Side-chain preferences of a nanobody against a Streptomyces PqqD family chaperone

A glutamine on a β-strand, met by two loops of the starting nanobody, distinguished the site studied on the target, a lasso peptide biosynthesis PqqD family chaperone from Streptomyces. All structures and binding outcomes described here were computed rather than measured.

Target sequence: MTPLMAEQVSVVETEYGMVLLDERTGEYWQLTPSASTIVARLRDGGGVEEAVVALTRAFDVNEETARRDTLALVERLVQLQVMTR

Starting nanobody sequence: QVQLQESGGGLVQPGGSLRLSCAASGFITFGAPMYWVRQAPGEGREWVSVISDSSGSTYYADSVKGRFTIARDNVKNTLYLLMDSLKSDDTAVYYCAAELPSVRTGEPFIHWGQGTQVTVSS

A model of the two together, with the target as the first chain:
């Protein structure tokens, strides 16, 4: 299943990265450029593998590490109720 | 709000081990340069260890190399410092820090935790 952004979460894109805002609670989380790359691909309807490819192309990281880190980020965002599976 | 909260400090005998934790909120730790820094009584702050941004490379001060291990758990959004073979010279307040661009200007800014005390004493 492709993870999806929760309906109450807004993505605020800045020149300096992404901020995720839960409009229901007012909580927010600043993302680094690499985390922003992952979220952007998933938000555009891509799957984990598309996010992995984007990460390896933009940063000095191998595919195995990129996949592990992408899955870890998704798991965290689901725990925060920012994403759903 | 970006916040860092250290824990795991305490009193330990020479040769002992401790694991420090630094829980992060208000940002996602993945890809952020993060640091452990310590301050002994009457001294300035001394960098201890760094985990780099997306590459995940780790670096250590010579005084702790081989004894300390920095690790980041991005699922738990937590930074760790595993300290082995502790010596009296390791007695200090240990701070967690993270470097993020300011959301207003993009300029690098370092956020600091409150610190956790480590005391190595016989």
């Amino acid at each position: 299943m492709t993870p999806l952004m929760a309906e109450q979460v807004s993505v605020v894109e800045t020149e300096y990265g992404m901020v995720l805002l839960d409009e229901r609670t007012g909580e927010y989380w600043q993302l680094t450029p690499s985390a922003s790359t992952i979220v952007a691909r998933l938000r555009d309807g891509g799957g984990v593998e598309e996010a992995v490819v984007a990460l390896t192309r933009a940063f000095d990281v191998n595919e195995e590490t990129a996949r592990r880190d992408t899955l870890a980020l998704v798991e965290r965002l689901v725990q925060l109720q920012v994403m759903t599976r | 709000q970006v916040q860092l909260q250290e824990s795991g400090g305490g009193l330990v005998q020479p040769g002992g081990s401790l694991r420090l934790s630094c829980a992060a909120s208000g940002f996602i730790t993945f890809g952020a340069p993060m640091y452990w820094v310590r301050q002994a009584p009457g001294e300035g702050r001394e960098w201890v260890s760094v985990i780099s941004d997306s590459s995940g490379s780790t670096y250590y001060a010579d005084s702790v190399k081989g004894r300390f291990t920095i690790a980041r758990d991005n699922v738990k959004n937590t930074l760790y410092l595993l300290m082995d073979s502790l010596k009296s010279d390791d007695t200090a307040v240990y701070y967690c820090a993270a470097e993020l661009p300011s959301v207003r200007t993009g300029e690098p800014f370092i956020h600091w935790g409150q610190g956790t005390q480590v005391t190595v004493s016989s």

Residues were numbered sequentially along each chain, not by an antibody scheme. The glutamine, target Gln30, formed backbone hydrogen bonds with Gly26 and Ile28 in the binder's CDR1 and also bonded to the backbone of Pro101 in CDR3. CDR1 continued onto the target's helices, while CDR3 reached target Tyr16. Each candidate was made from, and compared with, the best design so far, termed the parent sequence.

The first candidate carried G106E, at a CDR3 glycine that grazed target Tyr16. Predicted binding under this mutation was impaired. No reliable pose was obtained, so it remained unclear whether added bulk, charge or lost flexibility was responsible.

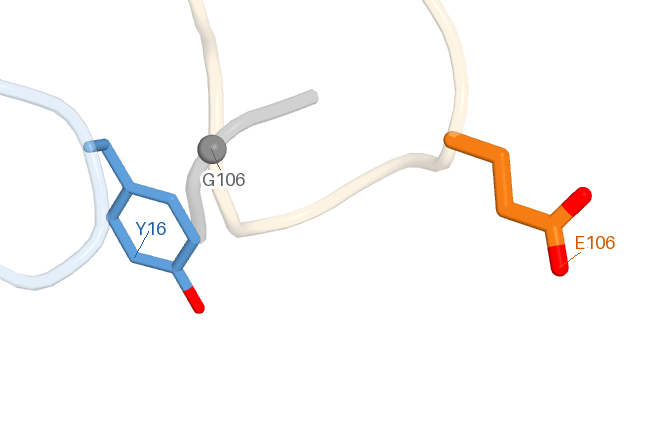
G106E is overlaid on the parent pose near target Tyr16, with the old residue gray, the new one orange and the target blue. Here and below, any dashes link polar atoms that lie close in one sampled model; the text counts only contacts that most of the models share.

S54I replaced a CDR2 serine in marginal contact with target Ser34 and Phe59. It was expected to leave binding about as it was, and the parent sequence was kept. The isoleucine packed against target Ser34, Phe59 and Val61, and binder Ile28 reached target Leu77, but these additions brought no evident benefit.

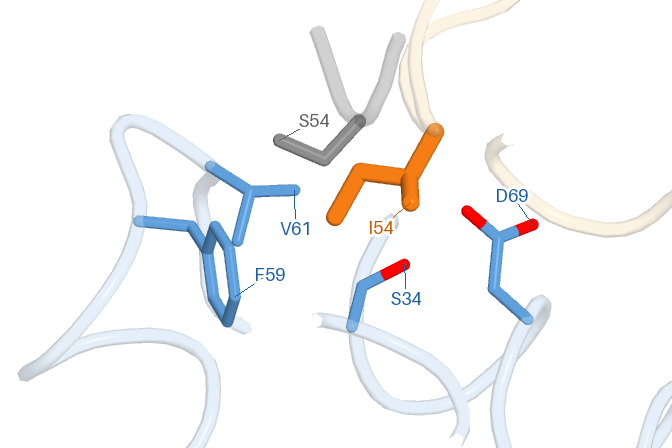
S54I is shown with target Ser34, Phe59, Val61 and Asp69.

F30S altered a CDR1 phenylalanine that lay against target Ser34, Ala35, Ile38, Leu55 and Asp69 while its backbone bonded to Thr32. Bearing this substitution, the binder was predicted to bind less strongly. It could not be placed with confidence; serine was probably too small and polar for this partly hydrophobic pocket.

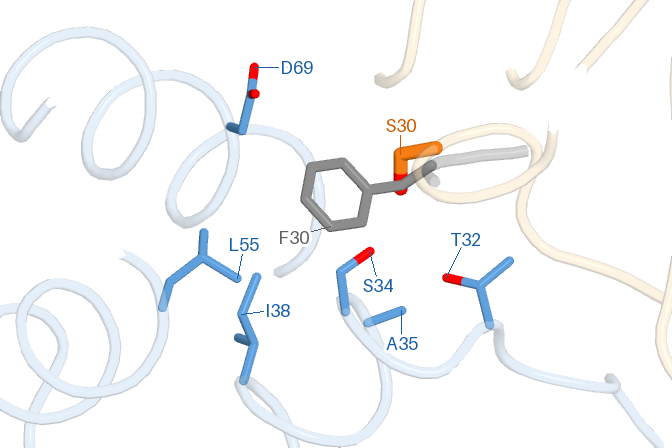
F30S is overlaid on the parent pose among target Ala35, Ile38, Leu55 and Asp69.

The next candidate combined S54D with S102Y. Binder Ser54 had brushed target Ser34 and Phe59, and Ser102 in CDR3 had brushed target Tyr16. With both mutations, the complex was predicted to form less readily. No dependable pose emerged, and the effect of a charge near target Phe59 could not be separated from that of a bulky ring near Tyr16.

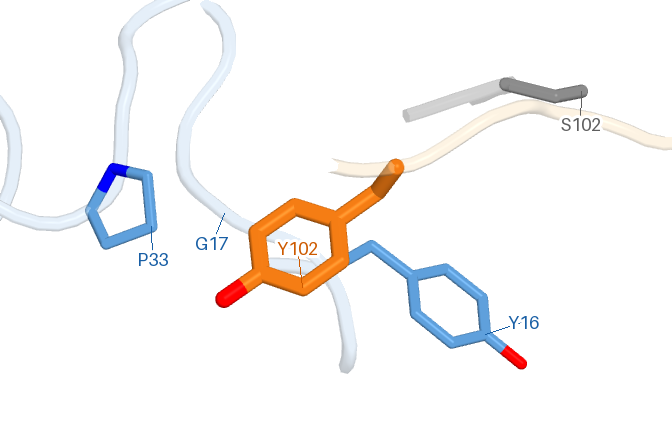
S102Y is overlaid on the parent pose near target Tyr16, Gly17 and Pro33.

F30L exchanged the ring lying among target Ser34, Ala35, Ile38, Leu55 and Asp69 for an aliphatic side chain. Predicted affinity increased, and this candidate became the parent sequence. Leucine kept the backbone bond to target Thr32 and all the packing except that with Leu55, while binder Ile28 lost contact with target Trp29. As no contact was gained, an easier fit for the smaller hydrophobe was only a plausible explanation.

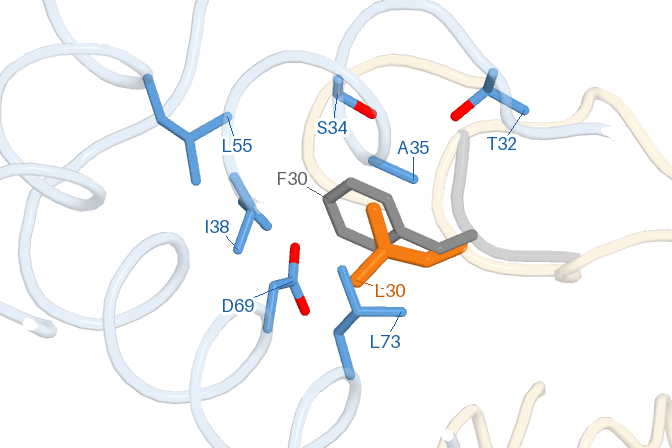
F30L is shown with target Thr32, Ala35, Ile38, Leu55 and Asp69.

G26L and I28S together changed both binder residues paired with the backbone of target Gln30; Ile28 also rested on target Leu31. The modelled grip of this variant loosened greatly, and its pose was uncertain. Leucine may have disturbed the backbone pairing, serine may have removed needed hydrophobic contact, or both.

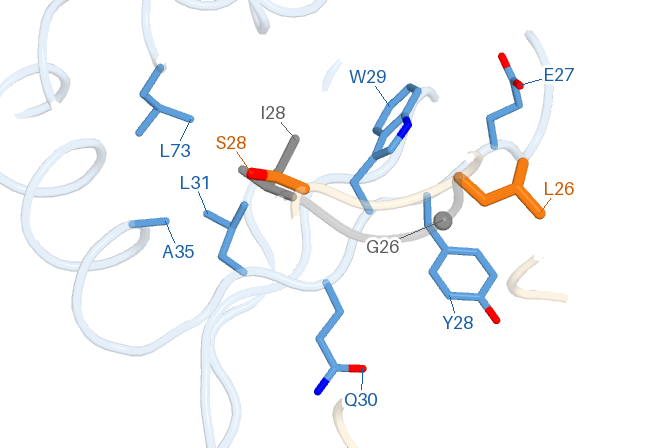
G26L and I28S are overlaid on the parent pose along target Tyr28, Trp29, Gln30 and Leu31.

L30F was paired with A32V, changing the leucine against target Ser34, Ala35, Ile38 and Asp69 and a CDR1 alanine that just reached target Thr32. Computed binding was severely impaired, with no trustworthy pose. The loss appeared larger than the earlier difference between phenylalanine and leucine, suggesting that the valine added a cost of its own.

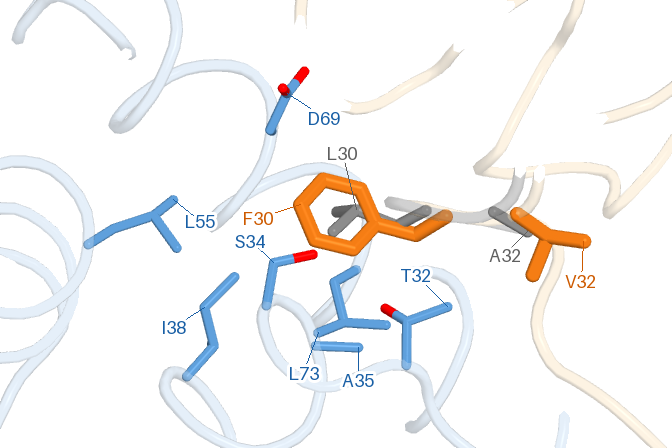
L30F and A32V are shown with target Thr32, Ala35, Ile38 and Leu55.

L30V and S102P altered the same pocket leucine and the CDR3 serine at the edge of target Tyr16. The pair was expected to improve binding, and both mutations entered the parent sequence. Val30 retained the backbone bond to target Thr32 and packed against Ala35, Asp69 and Leu73, while Pro102 still only skimmed Tyr16. Binder Ile28 regained target Trp29 and binder Val103 met target Val19, although the bond from Pro101 to target Gln30 was lost. Valine may have seated CDR1 better and proline may have stiffened CDR3, but this candidate did not separate the two.

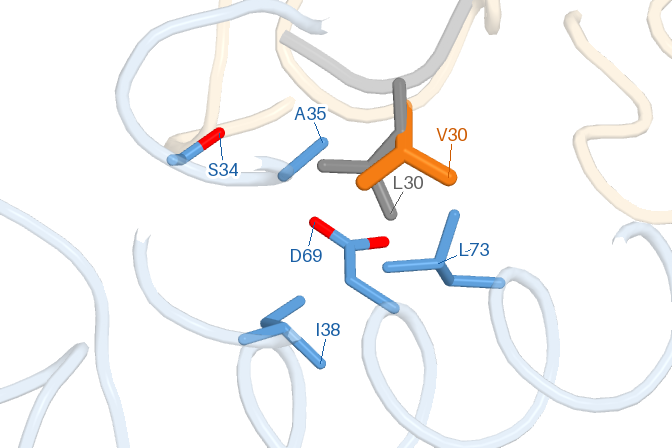
L30V is shown with target Ala35, Ile38, Asp69 and Leu73.

G31Q added a side chain to a CDR1 glycine in faint contact with target Thr32 and Ser34. Bearing it, the binder was predicted to bind far less strongly. The pose was unreliable, but the loop plausibly needed glycine's small size or backbone freedom here.

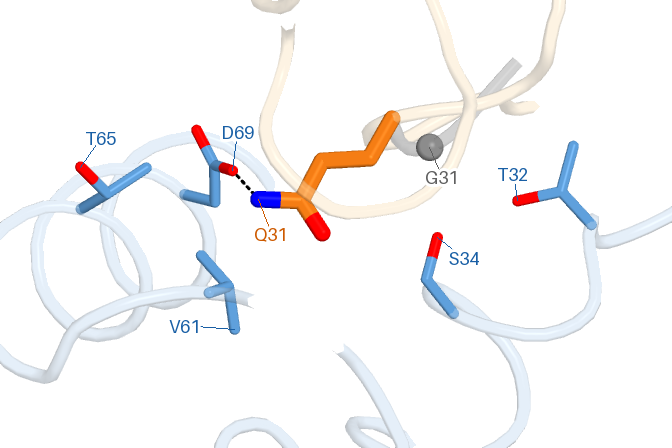
G31Q is shown with target Thr32, Ser34, Val61 and Thr65.

L100I moved the side-chain branch of a CDR3 leucine that, in this parent sequence, only lightly touched target Gln30 and Thr32. The complex was predicted to form much more readily, and the mutation was carried forward. Ile100 packed against target Gln30, Leu31 and Thr32. Binder Pro101 recovered its backbone bond to Gln30, and binder Thr105 formed hydrogen bonds with target Glu15 and Tyr16. Branching nearer the backbone apparently filled the space beside the strand and helped position the rest of CDR3.

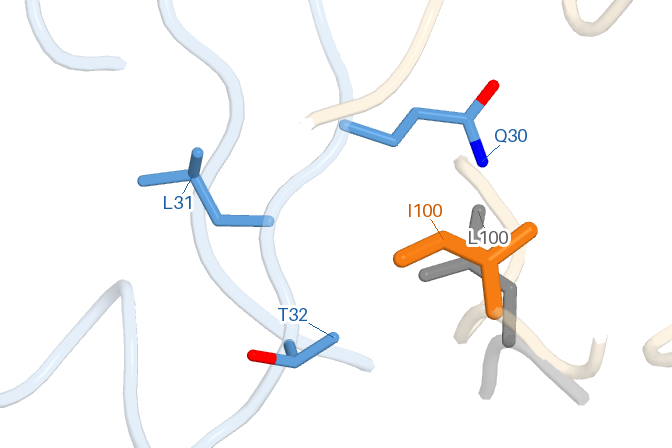
L100I is shown with target Gln30, Leu31 and Thr32.

V30L lengthened the valine lying against target Ala35, Asp69 and Leu73. Relative to the parent sequence, predicted affinity decreased. Leucine reached target Ser34 and Ile38 but gave up Leu73, and binder Ile28 lost target Trp29 and Leu77. This single mutation isolated a preference for valine, which probably allowed the neighboring isoleucine to settle more closely.

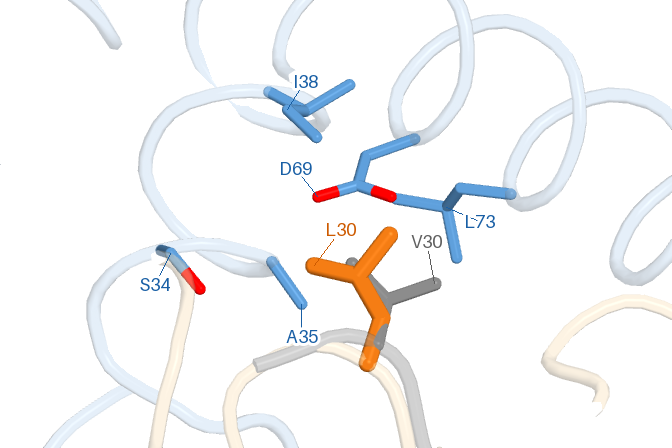
V30L is shown with target Ser34, Ala35, Ile38, Asp69 and Leu73.

I28M replaced the isoleucine nestled among target Trp29, Leu31, Leu73 and Leu77. The modelled grip neither tightened nor loosened appreciably, and isoleucine was retained. Methionine preserved these contacts and the backbone bond to target Gln30 and extended to Leu80, while binder Asn74 bonded to target Asp69. The patch seemed to accept either hydrophobe, with methionine's flexibility perhaps offsetting its reach.

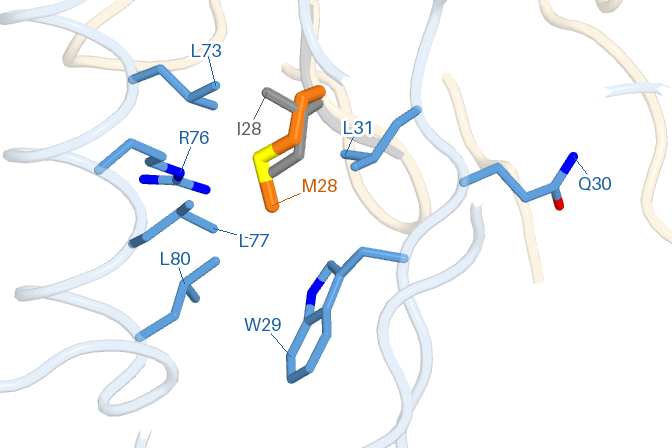
I28M is shown with target Trp29, Leu31, Leu73, Leu77 and Leu80.

F27I changed a CDR1 phenylalanine resting on target Gln30. Predicted binding was strongly impaired, and no convincing pose was found. A flat ring may have covered the glutamine, or supported the loop, in a way that a branched side chain could not.

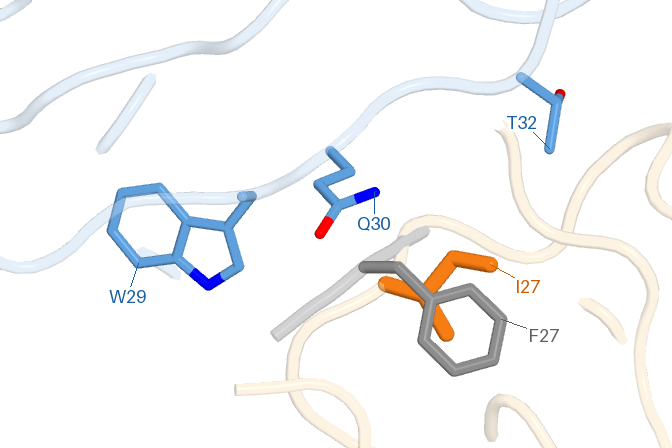
F27I is shown with target Trp29, Gln30 and Thr32.

G26V substituted the glycine whose backbone paired with that of target Gln30. It was expected to weaken binding greatly. The binder's placement was again uncertain; as with the candidate containing G26L, a side chain here may have crowded the strand or disfavored the backbone shape needed for pairing.

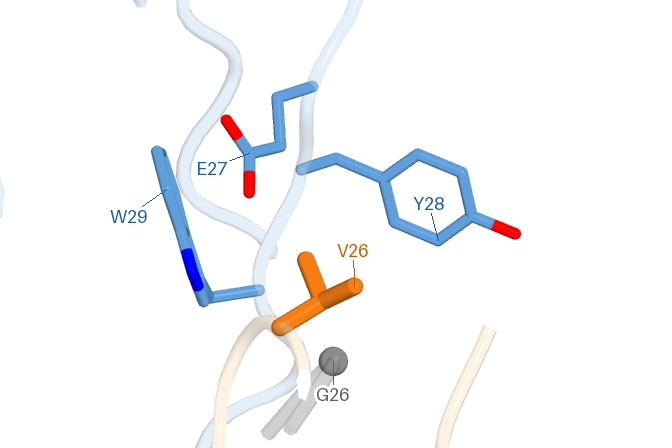
G26V is overlaid on the parent pose beside target Glu27, Tyr28 and Trp29.

P102Q replaced the CDR3 proline, which by now lay against target Tyr16. Bearing glutamine, the binder was predicted to bind much less strongly. Gln102 made no persistent contact, binder Ile100 lost target Leu31 and Thr32, and binder Pro101 lost Tyr16, although Thr105 gained a backbone bond to that tyrosine. Losses spread along the loop suggested that proline had helped maintain its shape.

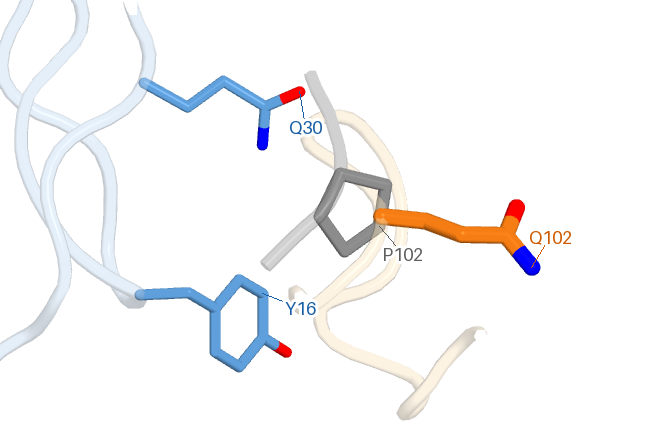
P102Q is shown with target Tyr16 and Gln30.

A32T and F109D changed the alanine bordering target Thr32 and a CDR3 phenylalanine packed against target Tyr16. The complex was predicted to form far less readily. The new threonine and binder Pro101 both met target Thr32, but Asp109 held no stable contact. Binder Val30 also lost target Ala35, and Ile100 lost target Leu31 and Thr32. Removal of an aromatic partner for Tyr16 and crowding by the threonine were both possible causes.

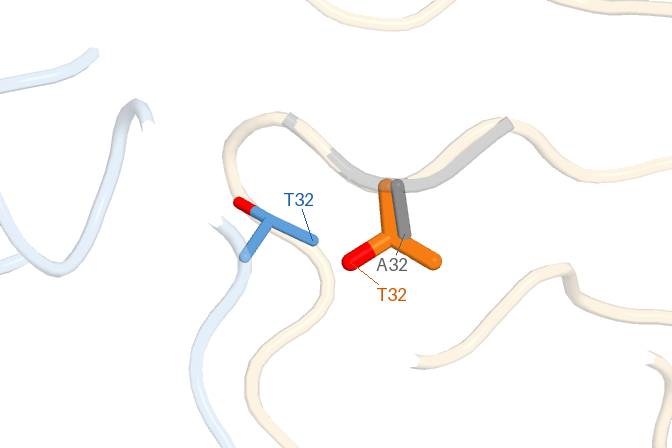
Binder mutation A32T is shown with target Thr32.

R104I replaced a CDR3 arginine that scarcely contacted target Tyr16. Predicted affinity decreased sharply from that of the parent sequence. Ile104 found no lasting partner, binder Pro102 lost Tyr16, and Thr105 lost its bond to target Glu15. A new bond from binder Ser54 to target Ser34 and packing of Val103 against target Val19 did not compensate. Arginine may therefore have acted indirectly, through the conformation of the loop.

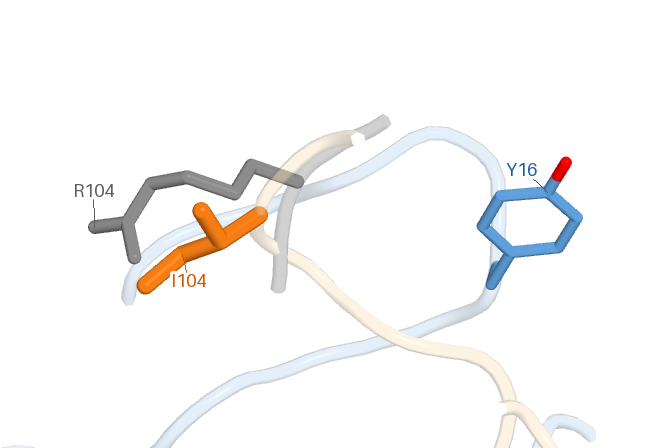
R104I is shown with target Tyr16.

R104M put an unbranched, uncharged side chain in place of the same arginine at the margin of target Tyr16. The modelled grip loosened markedly, leaving no reliable pose. Both replacements pointed to a role for arginine's charged group, although its target contacts did not explain why.

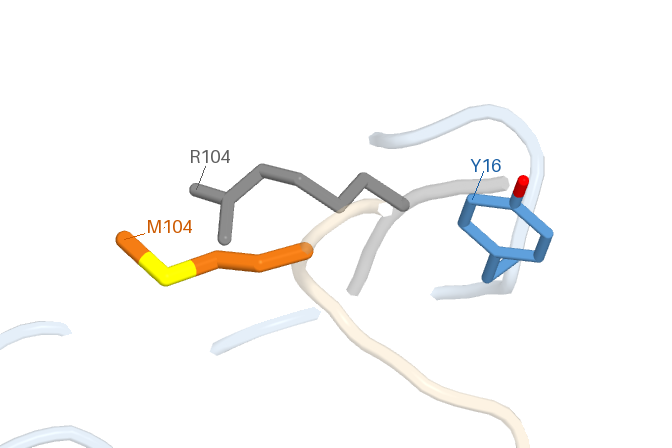
R104M is shown with target Tyr16.

The best design overall was the parent sequence established by L100I, which differed from the start by F30V, L100I and S102P. Its predicted binding was far better than that of the start, and its interface was modelled with confidence.

Final nanobody sequence: QVQLQESGGGLVQPGGSLRLSCAASGFITVGAPMYWVRQAPGEGREWVSVISDSSGSTYYADSVKGRFTIARDNVKNTLYLLMDSLKSDDTAVYYCAAEIPPVRTGEPFIHWGQGTQVTVSS

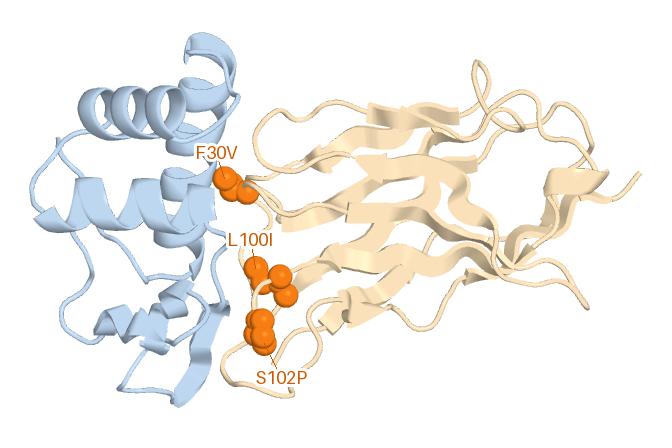
The final complex is shown with the target pale blue, the binder pale orange and the side chains that differ from the start as orange spheres.

Taken together, the predictions favored a binder that held target Gln30 with both CDR1 and CDR3. In CDR1, this meant backbone pairing through Gly26 and position 28, an aromatic ring at 27, and isoleucine or methionine at 28 for the hydrophobic patch of target Trp29, Leu31, Leu73 and Leu77. Position 30 was best served by a compact hydrophobe, with valine preferred to leucine, leucine to phenylalanine and phenylalanine to serine. In CDR3, the favored arrangement placed β-branched Ile100 along target Gln30 to Thr32, gathered the rings of Pro101, Pro102 and Phe109 around target Tyr16, bonded Thr105 to target Glu15 and Tyr16, and retained Arg104. Framework Val75 and Asn77 also met a target helix but were never varied.

The predictions disfavored the larger residues tried at binder glycines 26, 31 and 106, isoleucine at 27, glutamine at 102 and hydrophobic replacements for Arg104. Extra contacts from positions 28 and 54 brought no clear gain, so close fit and preserved loop shape appeared to matter more to this target than added bulk.